Scientist: The target is the excreted virulence factor EspC (Type VII ESX diderm) from Nocardioides.

Target sequence: MSSSMQGMDTEHARETSARMDSHASQASGVCSGLYARLGATNWVGPDMDRMMEDMASSFVPESTNAAETLRDQARVLAAHADRQDAASA

Starting minibinder: DDDEDEDEDEEEEEEDEMIELLLEAYSLIAKVVKKFKKFFKRMVKIIKDFEDFDGDEDDDDDEFIKSIIKDLKEVYRQYKEIIKLQPGQKKQ

Backbone model:
Amino acid sequence: MSSSMQGMDTEHARETSARMDSHASQASGVCSGLYARLGATNWVGPDMDRMMEDMASSFVPESTNAAETLRDQARVLAAHADRQDAASA
Amino acid sequence: DDDEDEDEDEEEEEEDEMIELLLEAYSLIAKVVKKFKKFFKRMVKIIKDFEDFDGDEDDDDDEFIKSIIKDLKEVYRQYKEIIKLQPGQKKQ
């Protein structure tokens, strides 16, 4: 941070961290839930099969990994904010 | 008088770490959103083709399709909210 309050203050960093974590978890949960709901239908056909395969092999895992990465980065951001607060109190 | 090129080095190091974390998150979100948009278009097309082929009589299927579209829109909105939380990559 270039000075005490000009780039990102620690209060804003913590709020960003909490929202990143919350939104990432919600989005991942909806993606996985959607996959499960579609899989429970009786919809069949080569286009449906291909879409379900794409979801299982690419979209759902990538969304889950992105959400986990964002949650990890949210923790790191909060830790940076903690260190800044400790230096300044 | 202090020039900003010398006295800003320690700020640059901590800012670089935070900027790198935000840029990685932003890049991952953008890739996921882009893939999700492609998936969303495919799902809507499949659902509409299924509805047309099925003769448009199942009200339960219509409500289920609307619910799926609503969930897809919610996922997209959640990731867009995360993008808004990036106040910039520093040094706008």

Colleague: Every structure and binding effect here is computed, not measured.

Scientist: Is complex formation favoured or disfavoured by the binder mutation F36→Q?

Colleague: Favoured, in the prediction. The starting design has no reliable placement on the target, whereas this variant docks with Q36, in its first helix, against target F59. A slimmer, polar side chain may fit more easily there, though there are no earlier contacts to compare. Q36 is carried forward.

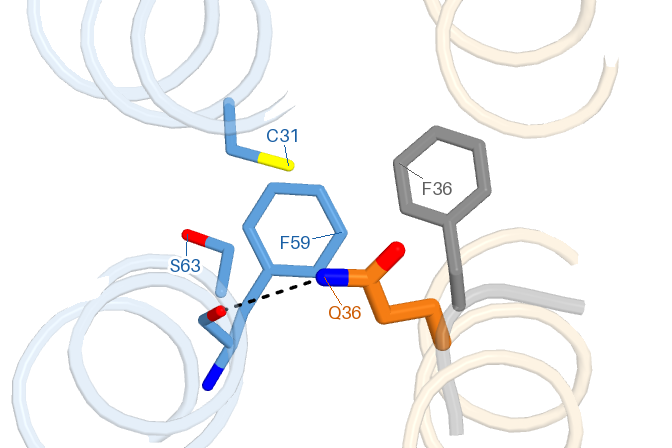
F36→Q near target C31, F59 and S63, with the old side chain gray, the new one orange and target residues blue. Throughout, dashed lines are the polar contacts of just the one model drawn; the text counts only contacts that most of the models share.

Scientist: Is binding lower or higher after D16→E with Y79→V?

Colleague: Predicted binding is lower than for the best design so far. Binder D16 has no lasting contact, but Y79, in the second helix, rests on target A27. Valine may be too short to replace it, although the paired mutations prevent a firm attribution. The docking becomes uncertain, and neither is kept.

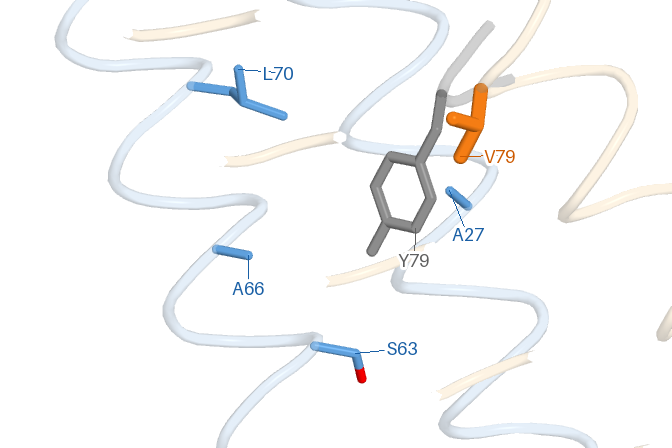
Y79→V with target A27, S63, A66 and L70.

Scientist: Does F50→Y compromise recognition of the target?

Colleague: No, predicted recognition is about the same. Binder F50 lies against target W43 and M48. Tyrosine keeps W43, trades M48 for V44 and hydrogen-bonds to the V44 backbone. Binder R42 also loses a close like-charge encounter with target R50. These apparent gains bring no clear benefit, so F50 stays.

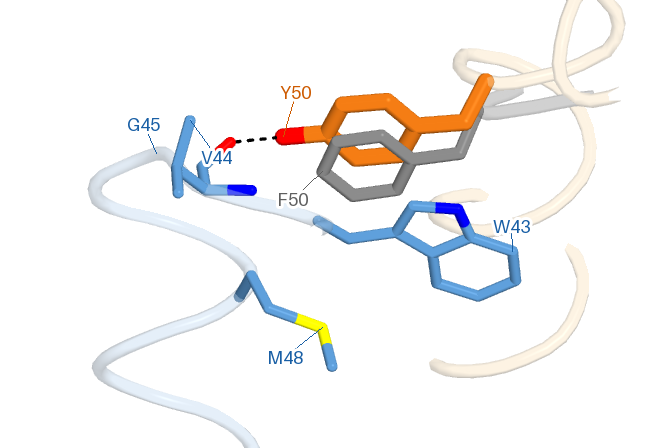
F50→Y with target W43, V44, G45 and M48.

Scientist: Does the D71→N variant outperform the best design so far?

Colleague: No, it is predicted to underperform. Binder D71, in the second helix, sits against target V30 and L34 and forms a salt bridge with R37. Asparagine is similar in size but neutral, and the variant has no dependable pose, which suggests that the charge matters. D71 stays.

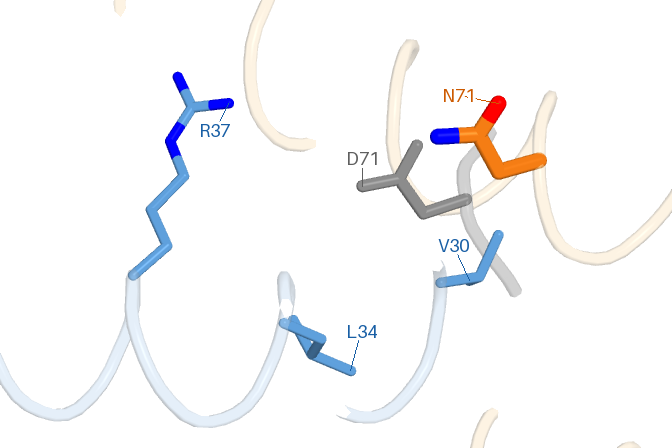
D71→N with target V30, L34 and R37.

Scientist: What do D1→N and E15→F do to affinity?

Colleague: They leave predicted affinity essentially alone. Binder position 1 makes no steady contact either way. E15 only grazes target M8, while phenylalanine settles against it, and the like-charge encounter between binder R42 and target R50 disappears here too. Extra hydrophobic contact at this edge seems to add little, and neither mutation is adopted.

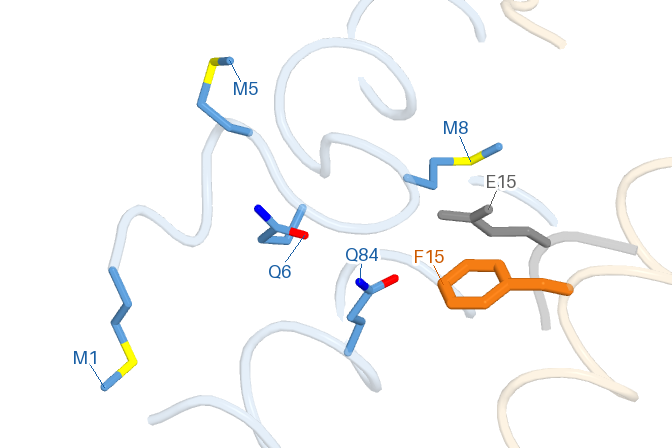
E15→F with target M1, M5, Q6, M8 and Q84.

Scientist: Good or bad for binding: I82→R?

Colleague: Very bad, by the prediction. Binder I82, late in the second helix, nestles against target H23, A24 and L70. Arginine would bring a long, charged side chain into this largely nonpolar patch, which probably explains why no convincing complex emerges. I82 stays.

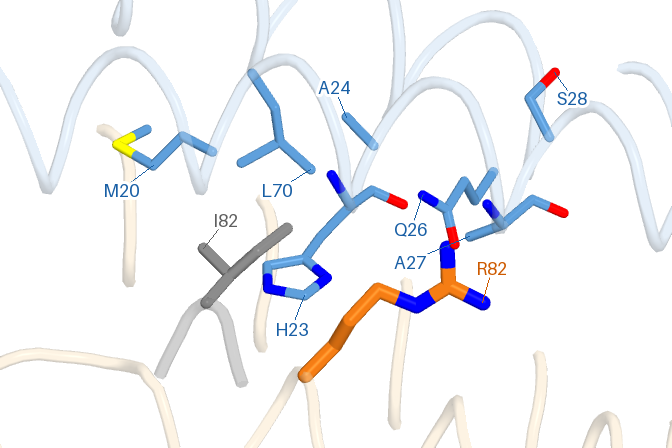
I82→R laid onto the earlier design's pose, near target M20, H23, A24 and L70.

Scientist: Do E12→D, E24→D, L28→V and I82→Y together favour complex formation?

Colleague: They strongly disfavour it in the model. Neither binder glutamate holds a contact, but L28 leans on target A66 and T69, and I82 occupies the patch just described. Shortening one and enlarging the other could each spoil the fit. The pose is unresolved, and all are discarded.

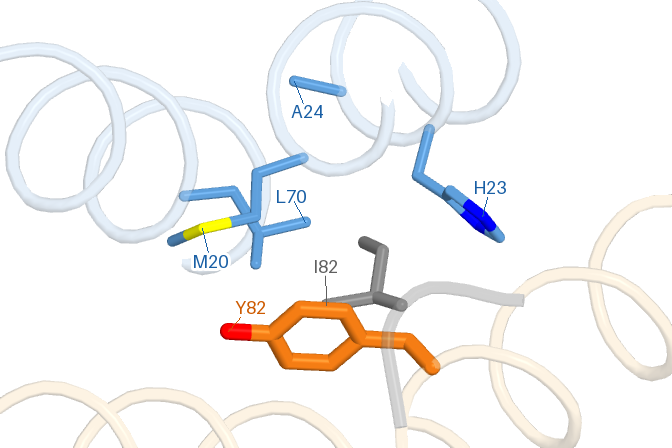
I82→Y with target M20, H23, A24 and L70.

Scientist: Is binding lower or higher with E14→Y and V75→I?

Colleague: Neither; the prediction hardly changes. Binder Y14 still touches target H80 but lacks the glutamate's salt bridge to R83. I75 covers target V30 and C31, as valine does. Elsewhere, binder I65 reaches target W43, while binder Q78 loses its hydrogen bond to target Q26. Gains and losses may cancel, and the pair is not kept.

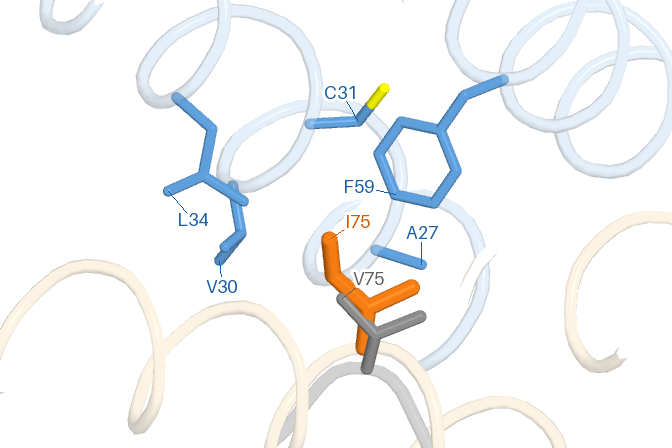
V75→I with target A27, V30, C31, L34 and F59.

Scientist: Do E11→N, E17→Q, F64→D and Y79→R compromise recognition?

Colleague: Yes, predicted recognition suffers severely. The binder glutamates have no stable partners at this stage, but F64 packs against target T41 and W43, and Y79 against A27. Replacing both rings with charged groups plausibly undoes that packing, though their effects cannot be separated. The variant finds no clear placement and is dropped.

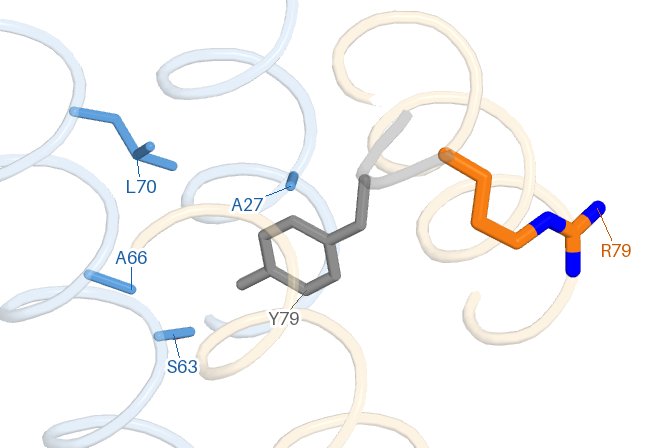
Y79→R laid onto the earlier design's pose, near target A27, S63, A66 and L70.

Scientist: Does the variant with I19→Y, L22→M, F50→Y and L72→T outperform the best design so far?

Colleague: Yes, by a wide predicted margin. Binder M22 keeps leucine's contact with target M20 and adds T16. Y50 again bonds to the target V44 backbone. Position 19 stays off the interface, and T72 gives up leucine's faint contact with target L34 and F59.

Elsewhere, binder L28 gains target L70, F40 gains L34, and Q36 hydrogen-bonds to S63, while binder Q78 and I82 lose packing on target H23 and L70, respectively. F50→Y alone made little difference, and no single mutation can take the credit. All four are carried forward.

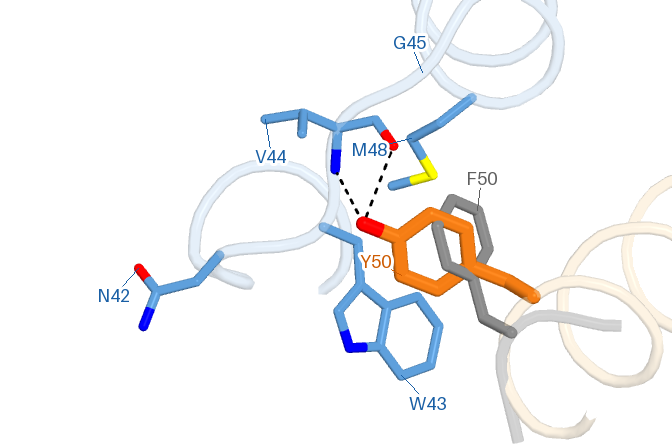
F50→Y with target N42, W43, V44, G45 and M48.

Scientist: What do E14→L, E15→A, Y79→F and L85→K do to affinity?

Colleague: They sharply reduce predicted affinity. Binder E14 and E15 only brush target Q84 and Q6, and Y79 rests on A27. L85, in the loop after the second helix, lies across target T16, R19 and M20. Lysine beside that arginine is a plausible culprit, but it is not tested alone. The docking is no longer reliable, and none is kept.

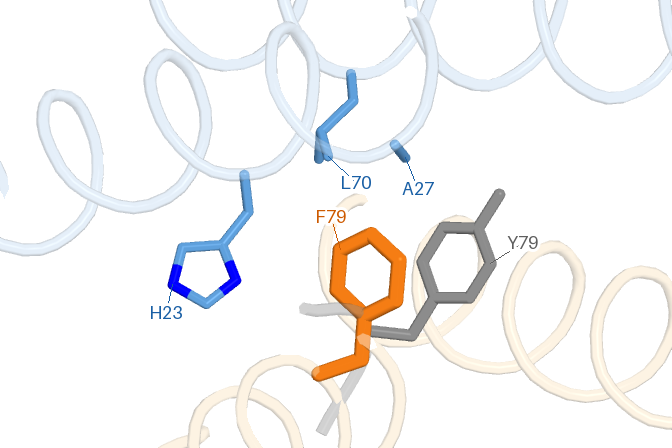
Y79→F with target H23, A27 and L70.

Scientist: Good or bad for binding: I29→M, I46→V, L85→W and Q89→L?

Colleague: The predicted effect is very bad. Binder I29 meets target L70, I46 meets D47 and M51, and L85 covers T16, R19 and M20; Q89 has no regular partner. The replacements are all hydrophobic, yet no clear pose survives, so shape presumably matters too. The set is dropped.

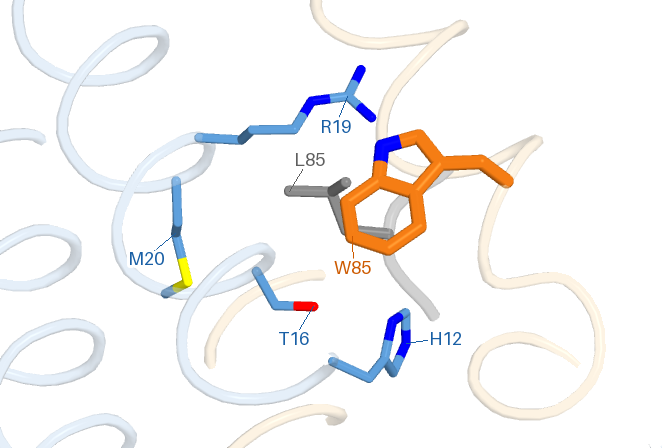
L85→W laid onto the earlier design's pose, near target H12, T16, R19 and M20.

Scientist: Is complex formation favoured by E15→N, A25→L, D71→G and L85→Y?

Colleague: It is heavily disfavoured in the prediction. Binder E15 and A25 make only glancing contacts, though leucine at 25 might crowd target M20, L70 and Q73. Glycine at 71 cannot pair with target R37 and may loosen the helix, while tyrosine puts a ring in L85's place. Any of these could explain the uncertain docking, and none is retained.

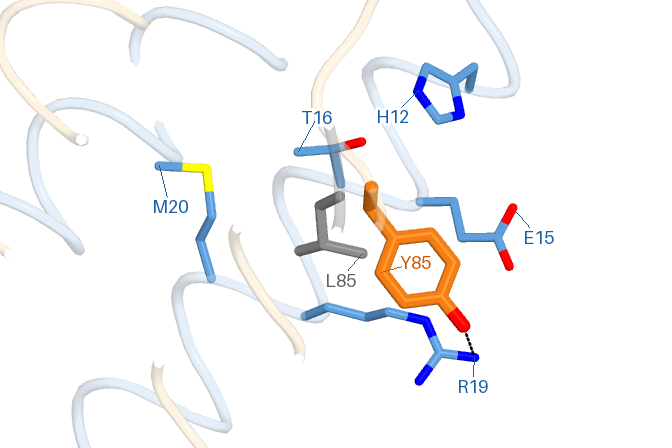
L85→Y with target H12, E15, T16, R19 and M20.

Scientist: Is binding lower or higher after I82→L alone?

Colleague: Much lower, as modelled. Binder I82 now touches target M20, H23 and A24; leucine loses A24. Binder M18, M22 and L28 also lose their packing on target L77, M20 and A66, respectively, despite new contacts from binder A25, I65 and I68. Since even an isomer fares poorly, the site seems to need isoleucine's particular branching. I82 stays.

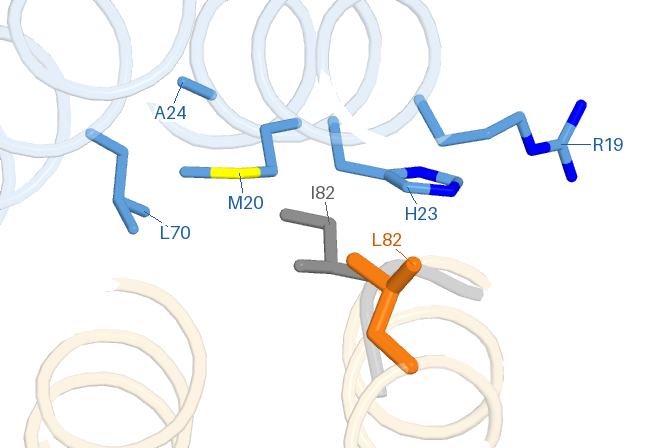
I82→L with target R19, M20, H23, A24 and L70.

Scientist: Do I29→S, I46→L, Q78→I and G88→A compromise recognition?

Colleague: Yes, badly, according to the prediction. Binder Q78 hydrogen-bonds to target H23 and Q26, which an isoleucine side chain cannot do. Serine at 29 offers target L70 little nonpolar surface, and leucine at 46 changes the shape facing D47 and M51. G88 has no steady contact. Without a trustworthy pose the blame is unclear, and all are discarded.

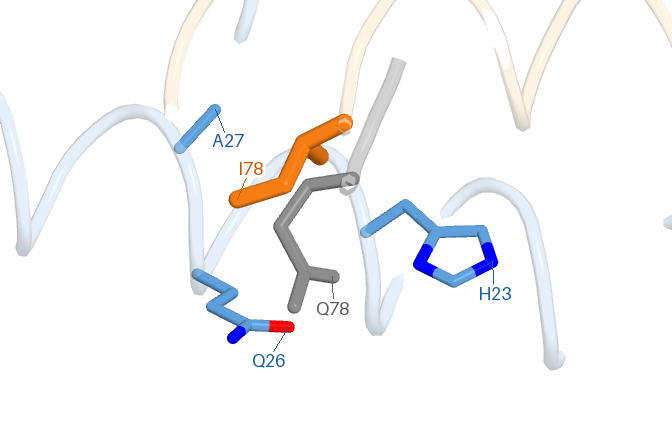
Q78→I with target H23, Q26 and A27.

Scientist: Does the variant with F64→L, V75→Y, P87→K and K91→A outperform the best design so far?

Colleague: No, its predicted performance is far poorer. Binder F64 spans target L38, T41 and W43, which leucine may cover less well. Tyrosine could be too bulky where V75 meets target V30 and C31. The two tail positions hold no contacts. No settled complex appears, and nothing is kept.

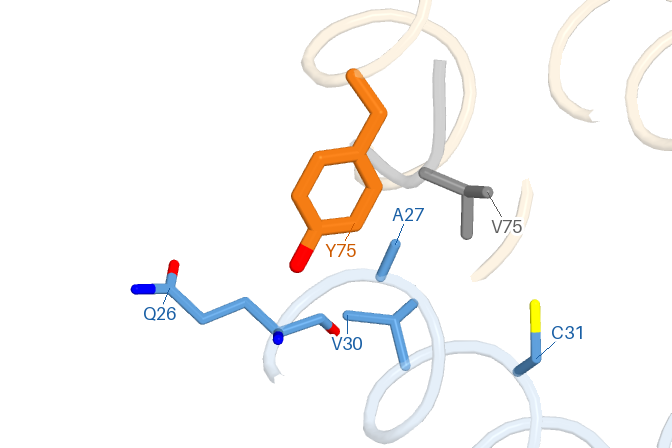
V75→Y laid onto the earlier design's pose, near target Q26, A27, V30 and C31.

Scientist: What does M22→V do to affinity?

Colleague: It greatly reduces predicted affinity. Binder M22 reaches target T16 and M20, whereas valine merely skims M8 and T16. Binder Q36 also loses its hydrogen bond to target S63. Leucine reached M20 as well, so this position appears to need length. M22 stays.

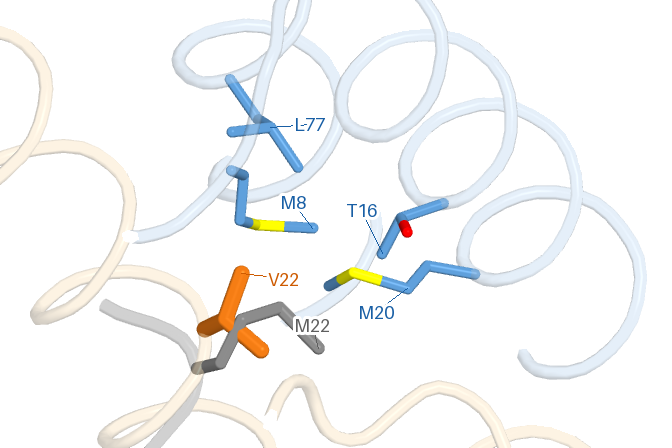
M22→V with target M8, T16, M20 and L77.

Scientist: Good or bad for binding: I47→V with Q89→V?

Colleague: Good, in the prediction. Binder V47 packs against target W43 just as isoleucine does, and V89 lightly touches target M8 where glutamine had no steady contact. Binder M43 gains target L34, and binder E51 gains target W43. The smaller residue at 47 may let the helix settle closer, but neither mutation is tested alone. Both are kept.

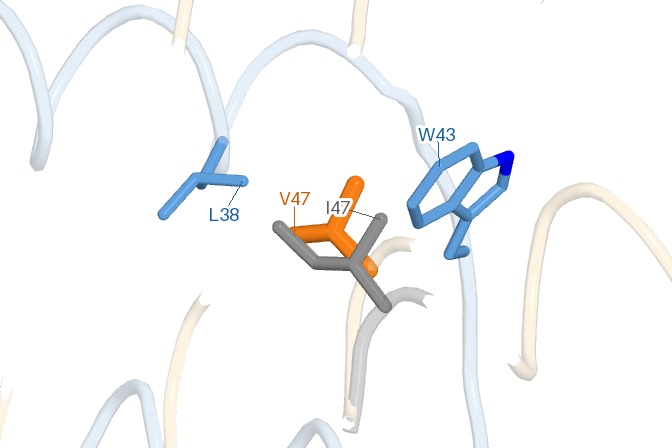
I47→V with target L38 and W43.

Scientist: Which design is best overall?

Colleague: That last variant, which carries I19→Y, L22→M, F36→Q, I47→V, F50→Y, L72→T and Q89→V. It has a confidently modelled interface and is predicted to bind far better than the start.

Final sequence: DDDEDEDEDEEEEEEDEMYELMLEAYSLIAKVVKKQKKFFKRMVKIVKDYEDFDGDEDDDDDEFIKSIIKDTKEVYRQYKEIIKLQPGVKKQ

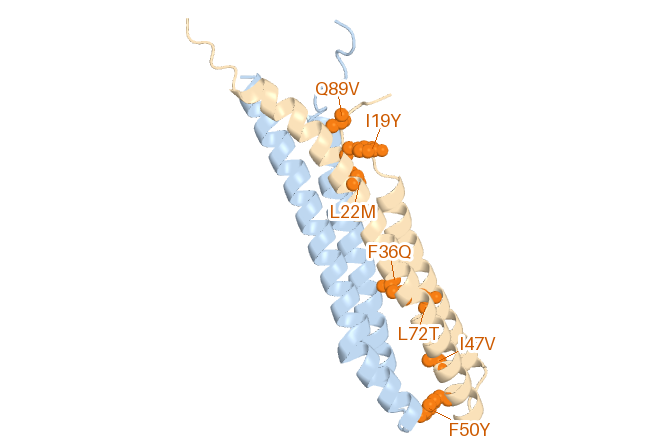
The whole final complex, with the target pale blue, the binder pale orange and side chains that differ from the start as orange spheres.

Scientist: So what does this target want from a binder?

Colleague: The predictions favor two helices presenting a long, closely fitted hydrophobic face. Single mutations give the clearest guidance: isoleucine at binder 82 against target M20, H23 and A24; a long nonpolar side chain at 22 reaching target M20; a negative charge at 71 for target R37; and glutamine over phenylalanine at 36, beside target F59 and S63.

Other preferences rest on contacts and combined mutations. Binder V47, Y50 and F64 surround target W43, and binder F39, F40 and M43 cover the patch around target L34, M51 and F59. Binder L28 and I29 meet target L70, Y79 rests on A27, and L85 on T16, R19 and M20. Position 75 seems to suit a compact branched residue. Polar partners complete the interface: binder Q78 with target H23, and binder E14, K35 and R42 with target R83, E62 and D54, respectively.

The predictions argue against putting charges into the nonpolar patches, neutralizing binder D71, shortening M22, or crowding snug sites with large rings. Even a swap as conservative as I82→L can carry a large predicted cost.